A helical leucine, touched by three hydrophobic side chains of the starting antibody, marks the site on the target, an AlpA family phage regulatory protein from Pseudomonadota. The binder is an Fv, with its heavy chain (HC) and light chain (LC) each numbered sequentially. Every structure and binding outcome here comes from computation, not experiment.

Target: MATQIPFHNLPDSALLREKEMIPLLPWSAPTLWRRVKTGSFPQPIRLEGRITCWRWGDVRQWLDAQAQKVAA

Starting Fv: VH: EVQLVQSGAEVKKPGSSVKVSCKASGGIFSQYPLSWVRQAPGQGLEWMGGIFLFLGSLNYAQKFQGRVTITADESTSTAYMELSSLRSEDTAVYYCARMPLLFHPDGSWGQGTLVTVSS VL: NFMLTQPHSVSESPGKTVTISCTRSSGKISKKLVYWYQQRPGSAPTTVIYRNKERPSGVPDRFSGSIDSSSNSASLTISGLKTEDEADYYCQSDIFHFALYVFGGGTKLTVL

Predicted structure:
Amino acid sequence: MATQIPFHNLPDSALLREKEMIPLLPWSAPTLWRRVKTGSFPQPIRLEGRITCWRWGDVRQWLDAQAQKVAA
Amino acid sequence: EVQLVQSGAEVKKPGSSVKVSCKASGGIFSQYPLSWVRQAPGQGLEWMGGIFLFLGSLNYAQKFQGRVTITADESTSTAYMELSSLRSEDTAVYYCARMPLLFHPDGSWGQGTLVTVSS
Amino acid sequence: NFMLTQPHSVSESPGKTVTISCTRSSGKISKKLVYWYQQRPGSAPTTVIYRNKERPSGVPDRFSGSIDSSSNSASLTISGLKTEDEADYYCQSDIFHFALYVFGGGTKLTVL
Repeated sequence: MATQIPFHNLPDSALLREKEMIPLLPWSAPTLWRRVKTGSFPQPIRLEGRITCWRWGDVRQWLDAQAQKVAA
Repeated sequence: EVQLVQSGAEVKKPGSSVKVSCKASGGIFSQYPLSWVRQAPGQGLEWMGGIFLFLGSLNYAQKFQGRVTITADESTSTAYMELSSLRSEDTAVYYCARMPLLFHPDGSWGQGTLVTVSS
Repeated sequence: NFMLTQPHSVSESPGKTVTISCTRSSGKISKKLVYWYQQRPGSAPTTVIYRNKERPSGVPDRFSGSIDSSSNSASLTISGLKTEDEADYYCQSDIFHFALYVFGGGTKLTVL
């Protein structure tokens, strides 16, 4: 039985790790980190100083911007 | 390329439930959103709900909230849609569909499962 | 919540051009991507346009898509109509990325 997640909207405060983001991106992990380093992808945060993650709100805003570029 | 194969047609009585399966092949099942869409005879496509295991996203259209249950078994790459308290107006073809992502816009549709609700 | 409104039916002669509209009731259509599906009788839908205007492999270049921000609508245009284009056509957009989806009501295209 697959894990069921409560309810239909991820809040903007939800935290995503690298592996949860890769399917949403056109890049592999090395390219993701290069983009973070150059500032062309949102900066991660360190949860408890150890766990690297991203806020969904930041990732969503980046995705919205990319969709607008594709649409233009 | 993702292929989606659905379970066979069903005939049901009003008030009962139906559970339709959708087996995926040709991709990593948890890494794309999967939706259920139905189509009553002579009618349009109606989105019922969807699941995206990798993000833990499970969403239902408001019309079906409380009657539809969508689950998935990652080990068999199979999604399920169960619709309860069936009525005659639930007679339709039920499709599972891989929904597009921004950077992976290809989609695919299952062959459809006819569910007939008759007394 | 929003609706995508399509004409119920359109018809045109072989060789001519038809345009099927898809108007979004609220929120800007230009902020989201639109997809178009073709459904022949007895068959599952297939994608003919993704991301507003792009054609999947195997879809003839006589199929094109466009967005009109001023009317808040998307359009599917089919030129050089063939009898095999006779089908139902649906537009689709999402409310949130990969979470909630909306289909238009569908347009029956008759080629006569």

That leucine, target Leu24, meets HC Phe52, HC Leu55 and LC Phe98. Nearby, HC Phe54 covers target Lys19, Glu20 and Pro23, while HC Leu102 and Phe103 lie against the target's C-terminal helix.

The first design combines HC L55A with LC L33Y and is a far poorer predicted binder than the start, which remains the running best. HC Leu55 rests on target Glu20 and Leu24, and LC Leu33 on target Ala67 and Ala71. Alanine may leave a gap, or tyrosine may crowd the helix, but the variant yields no reliable complex to inspect.

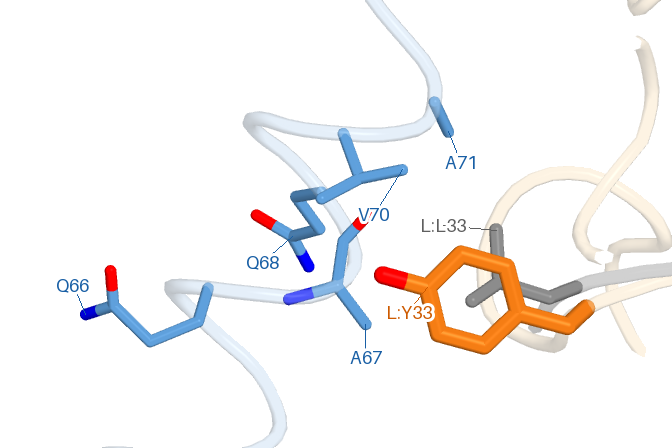
LC L33Y is overlaid on the earlier pose, with the old side chain gray, the new one orange, and target residues including Ala67 and Ala71 blue. These views use one predicted model apiece and draw its polar contacts as dashes; the discussion ignores those that don't recur across predictions.

Pairing HC F52Y with HC F54I gives a better predicted binder, which becomes the running best. HC Tyr52 stays on target Leu24, while HC Ile54 keeps target Glu20 and Pro23 but releases Lys19. HC Leu55 gains target Leu16, and LC contacts with target Ala67 and Ala72 lapse. The compact isoleucine may fit this helix more comfortably, although neither swap is isolated.

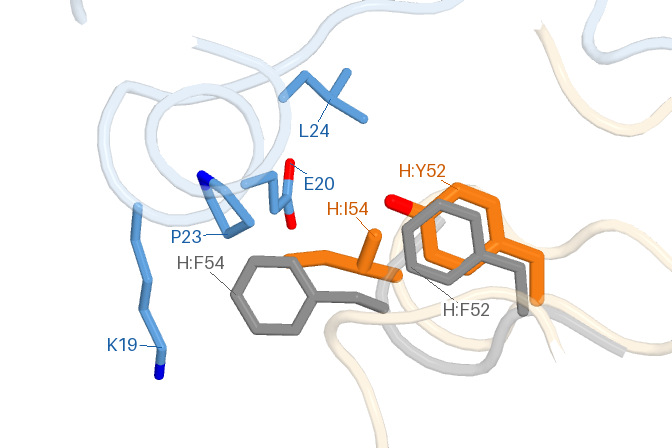
HC F54I and F52Y appear beside target Lys19, Glu20, Pro23 and Leu24.

HC S57L with HC P100R is predicted to be severely damaging and is dropped. HC Ser57 only grazes target His8, and HC Pro100 makes no lasting target contact. The variant cannot be placed with confidence; replacing proline with a long, charged residue might disturb the loop carrying HC Leu102 and Phe103.

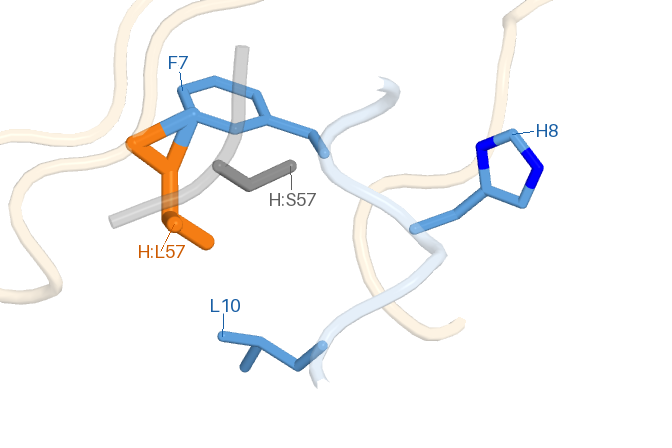
HC S57L is shown with target Phe7, His8 and Leu10.

A design carrying HC Y52L and HC L102D is a much poorer predicted binder than the running best. The original residues touch target Leu24 and target Leu63, Gln66 and Ala67, respectively, and no dependable arrangement emerges after the swaps. Burying a carboxylate against a largely nonpolar patch is plausibly costly, as is losing the aromatic ring.

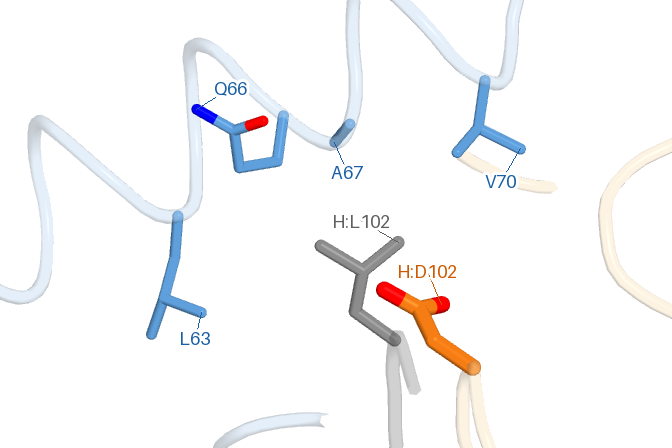
HC L102D is superimposed on the earlier pose near target Leu63, Gln66, Ala67 and Val70.

LC K31Q and LC F96S together are predicted to be tolerated, with no clear change, and are not retained. The backbone hydrogen bond from LC Lys31 to target Gln68 fades to a glancing contact. LC position 96 trades packing on target Leu63 for a hydrogen bond to target Asn9, which may offset the losses.

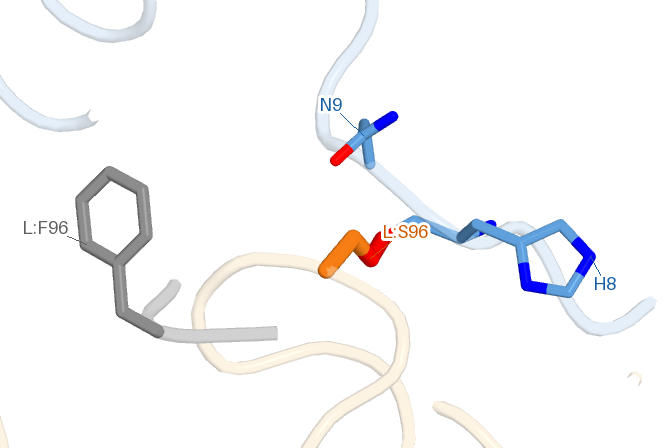
LC F96S is drawn with target His8 and Asn9, the old binder overlaid on the new pose.

With HC L58I and LC H97F, the design is a comparable predicted binder, so the running best stands. HC position 58 stays peripheral, brushing target Pro6 and Phe7 as well as His8. LC Phe97 keeps target Leu63 but loses histidine's contact with target Arg60 and its hydrogen bond to target Asp64, suggesting that this bond is dispensable here.

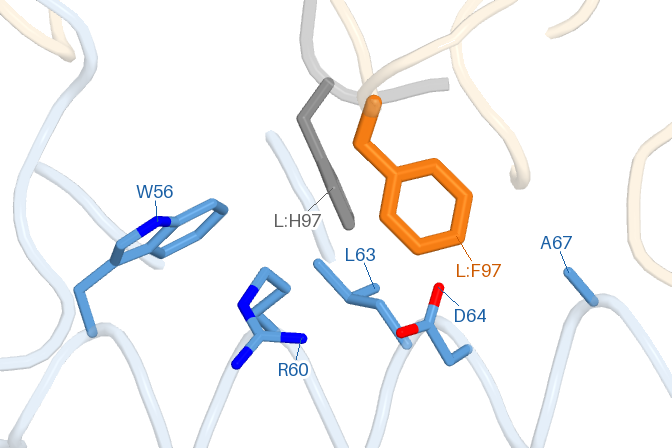
LC H97F is shown among target Trp56, Arg60, Leu63, Asp64 and Ala67.

Introducing HC N59R and LC R51K is predicted to be highly damaging, and both are discarded. HC Asn59 lies against target Phe7 and hydrogen-bonds to the backbone of target His8, while LC Arg51 leans on target Val70. Arginine may be too long to replace asparagine near that backbone, but there is no trustworthy model of the variant.

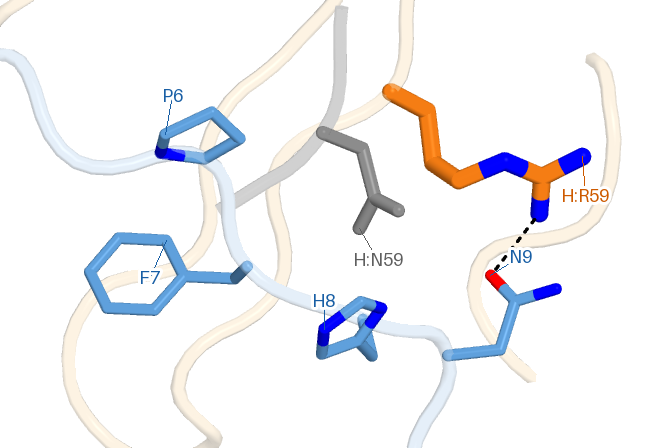
HC N59R appears beside target Pro6, Phe7, His8 and Asn9.

The combination of HC Y52F and LC F96W is predicted to be advantageous and becomes the running best. The restored HC Phe52 still meets target Leu24, so the hydroxyl seems unnecessary. LC Trp96 reaches target Asn9 and Arg60, whereas phenylalanine touches target Leu63. Elsewhere, LC Lys32 forms a salt bridge with target Asp64, LC Leu33 regains target Ala67, and LC Lys53 again hydrogen-bonds to the target Ala72 backbone. Closer LC engagement may explain the gain.

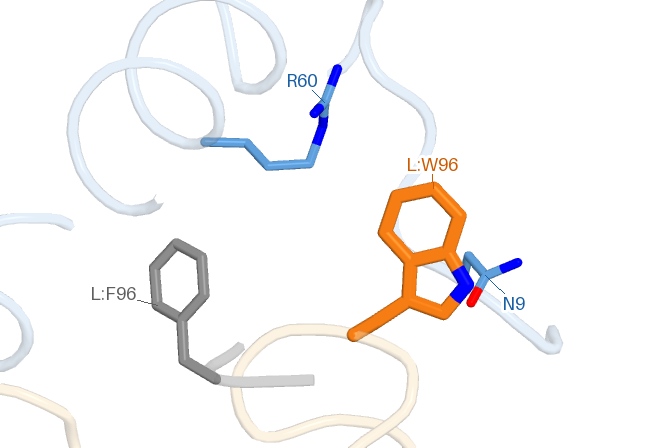
LC F96W is drawn with target Asn9 and Arg60, the old binder overlaid on the new pose.

HC N59Y plus LC R51I makes a far poorer predicted binder and is set aside. The two positions keep their respective partners, target His8 and Val70, and only the contact between LC Leu33 and target Ala71 disappears. The contacts do not explain so large a drop.

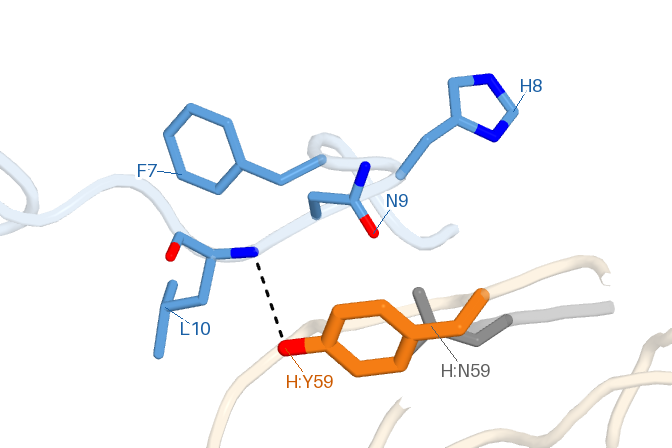
HC N59Y is shown with target Phe7, His8, Asn9 and Leu10.

When HC N59Y accompanies HC L55S, the pair is predicted to be strongly damaging and is not kept. HC Ser55 holds target Glu20 but loses Leu24, and HC Tyr59 merely skims target Leu10 instead of meeting His8. The Fv shifts, making some new contacts but separating HC Phe52 from target Leu24 and HC Ile54 from target Pro23. A small polar side chain probably covers this hydrophobic patch badly, although the tyrosine may also be responsible.

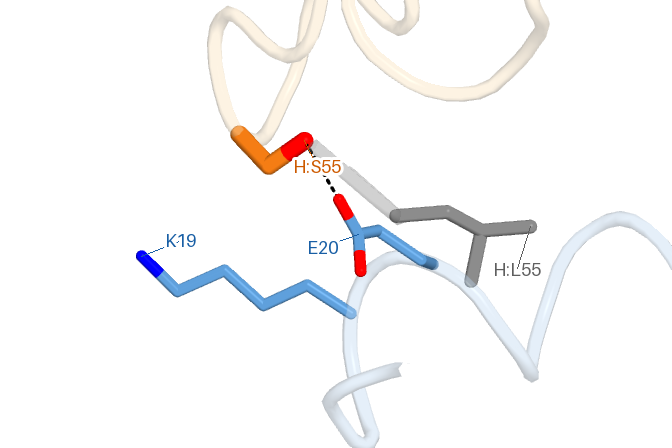
HC L55S is drawn with target Lys19 and Glu20, the old binder overlaid on the new pose.

A poorer predicted binder results from HC L53W with HC L102F, leaving the running best unchanged. HC Trp53 gains target Ile5 and Phe7, while HC Phe102 exchanges target Leu63 for Val70. The LC loses its salt bridge and its contacts with target Val70 and Ala71, so the added bulk may push it off the helix.

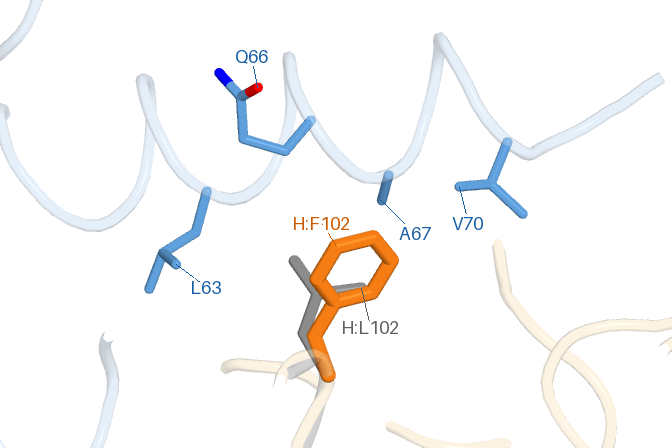
HC L102F appears against target Leu63, Gln66, Ala67 and Val70.

HC L102I together with LC L100Y is predicted to be damaging, and neither is carried forward. HC Ile102 keeps target Leu63 but loses Gln66 and Ala67. LC position 100 gives up a faint contact with target Asn9, and LC Trp96 leaves target Arg60. Branching closer to the backbone, isoleucine may lack leucine's reach.

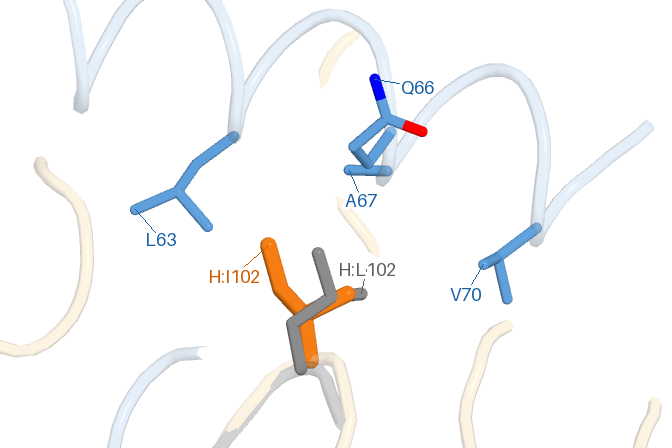
HC L102I is shown with target Leu63, Gln66, Ala67 and Val70.

The design with HC L101E and LC E54L is a far poorer predicted binder and is rejected. HC Leu101 lightly touches target Pro23 and Leu24, as LC Glu54 does target Val70. No convincing complex is obtained, though a new charge beside the target's nonpolar Pro23 and Leu24 is a plausible liability.

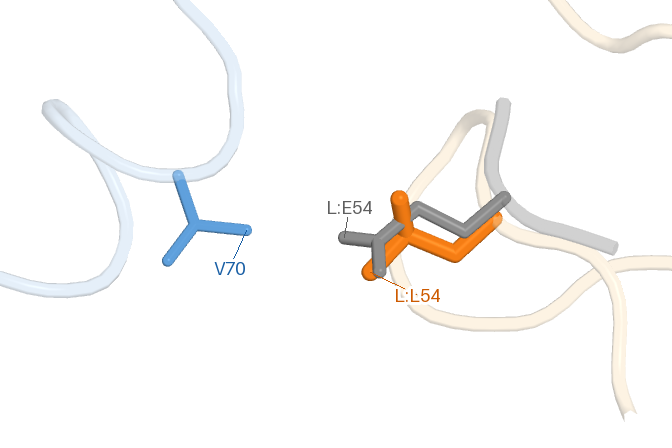
LC E54L is superimposed on the earlier pose beside target Val70.

HC Q31H with HC L101I yields a better predicted binder and a new running best. HC His31 keeps glutamine's contact with target Pro23, while HC Ile101 turns a marginal touch on target Leu24 into steady packing. The Fv shifts, breaking the LC Lys53 hydrogen bond and the contact between LC Trp96 and target Arg60. Fuller burial of target Leu24 may outweigh these losses, but the credit belongs to the pair.

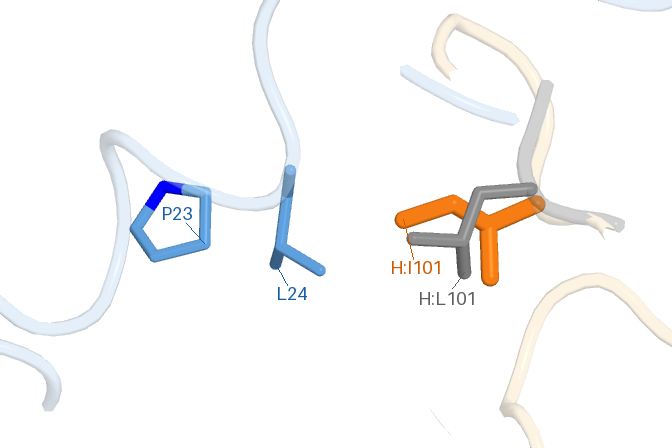
HC L101I appears beside target Pro23 and Leu24.

On its own, LC F98M is predicted to be advantageous and joins the running best. LC Phe98 contacts target Leu24 and Trp56, whereas methionine lies against target Asn9. LC Lys53 recovers its hydrogen bond to the target Ala72 backbone, and LC Trp96 gains target Leu63. The flexible side chain may let the neighboring loops settle more favorably.

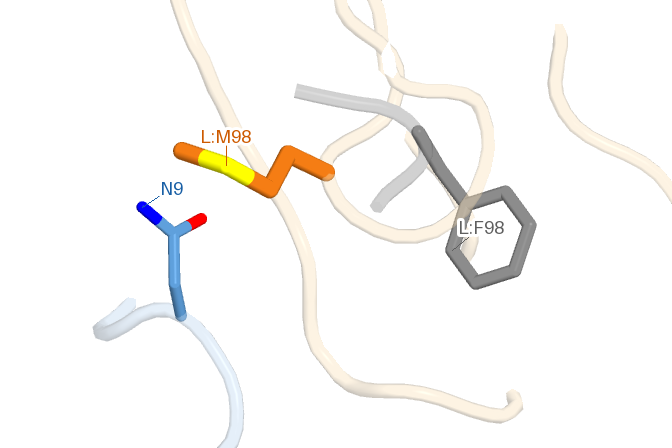
LC F98M is drawn with target Asn9, the old binder overlaid on the new pose.

This design is the best overall and a far better predicted binder than the start, with a confidently modelled interface. It carries HC Q31H, F54I and L101I, and LC F96W and F98M.

Final Fv: VH: EVQLVQSGAEVKKPGSSVKVSCKASGGIFSHYPLSWVRQAPGQGLEWMGGIFLILGSLNYAQKFQGRVTITADESTSTAYMELSSLRSEDTAVYYCARMPILFHPDGSWGQGTLVTVSS VL: NFMLTQPHSVSESPGKTVTISCTRSSGKISKKLVYWYQQRPGSAPTTVIYRNKERPSGVPDRFSGSIDSSSNSASLTISGLKTEDEADYYCQSDIWHMALYVFGGGTKLTVL

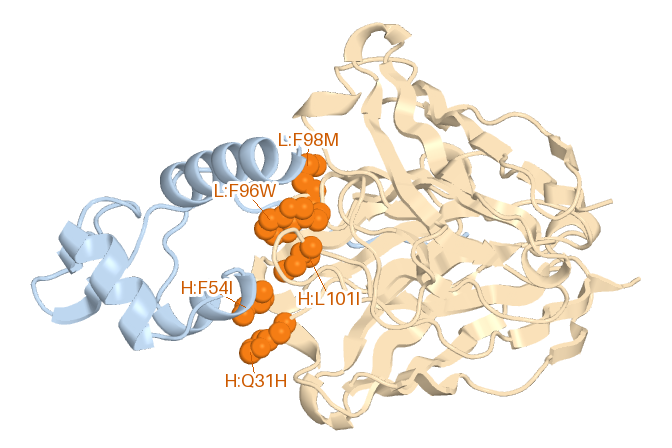
The final complex shows the target in pale blue, the binder in pale orange, and side chains that differ from the start as orange spheres.

The predictions favor well-fitted hydrophobic coverage of two target patches. Around target Pro23 and Leu24, they favor an aromatic ring at HC position 52, aliphatic HC Ile54, Leu55 and Ile101, and HC His31 alongside. On the target's helix from Trp62 to Ala71, they favor leucine at HC position 102, supported by HC Phe103 and LC Leu33 and Trp96. Near target Asn9, flexible LC Met98 is preferred to phenylalanine, the only preference tested alone. Hydrogen bonds from HC Asn59, HC His104 and LC Lys53 complete the modelled interface.

The predictions disfavor small residues at HC position 55, acids at HC positions 101 and 102, and a ring or early branching at HC position 102. Designs with bulky replacements for HC Asn59, including those that also replace LC Arg51, are much poorer predicted binders. Each of these cautions rests on paired swaps.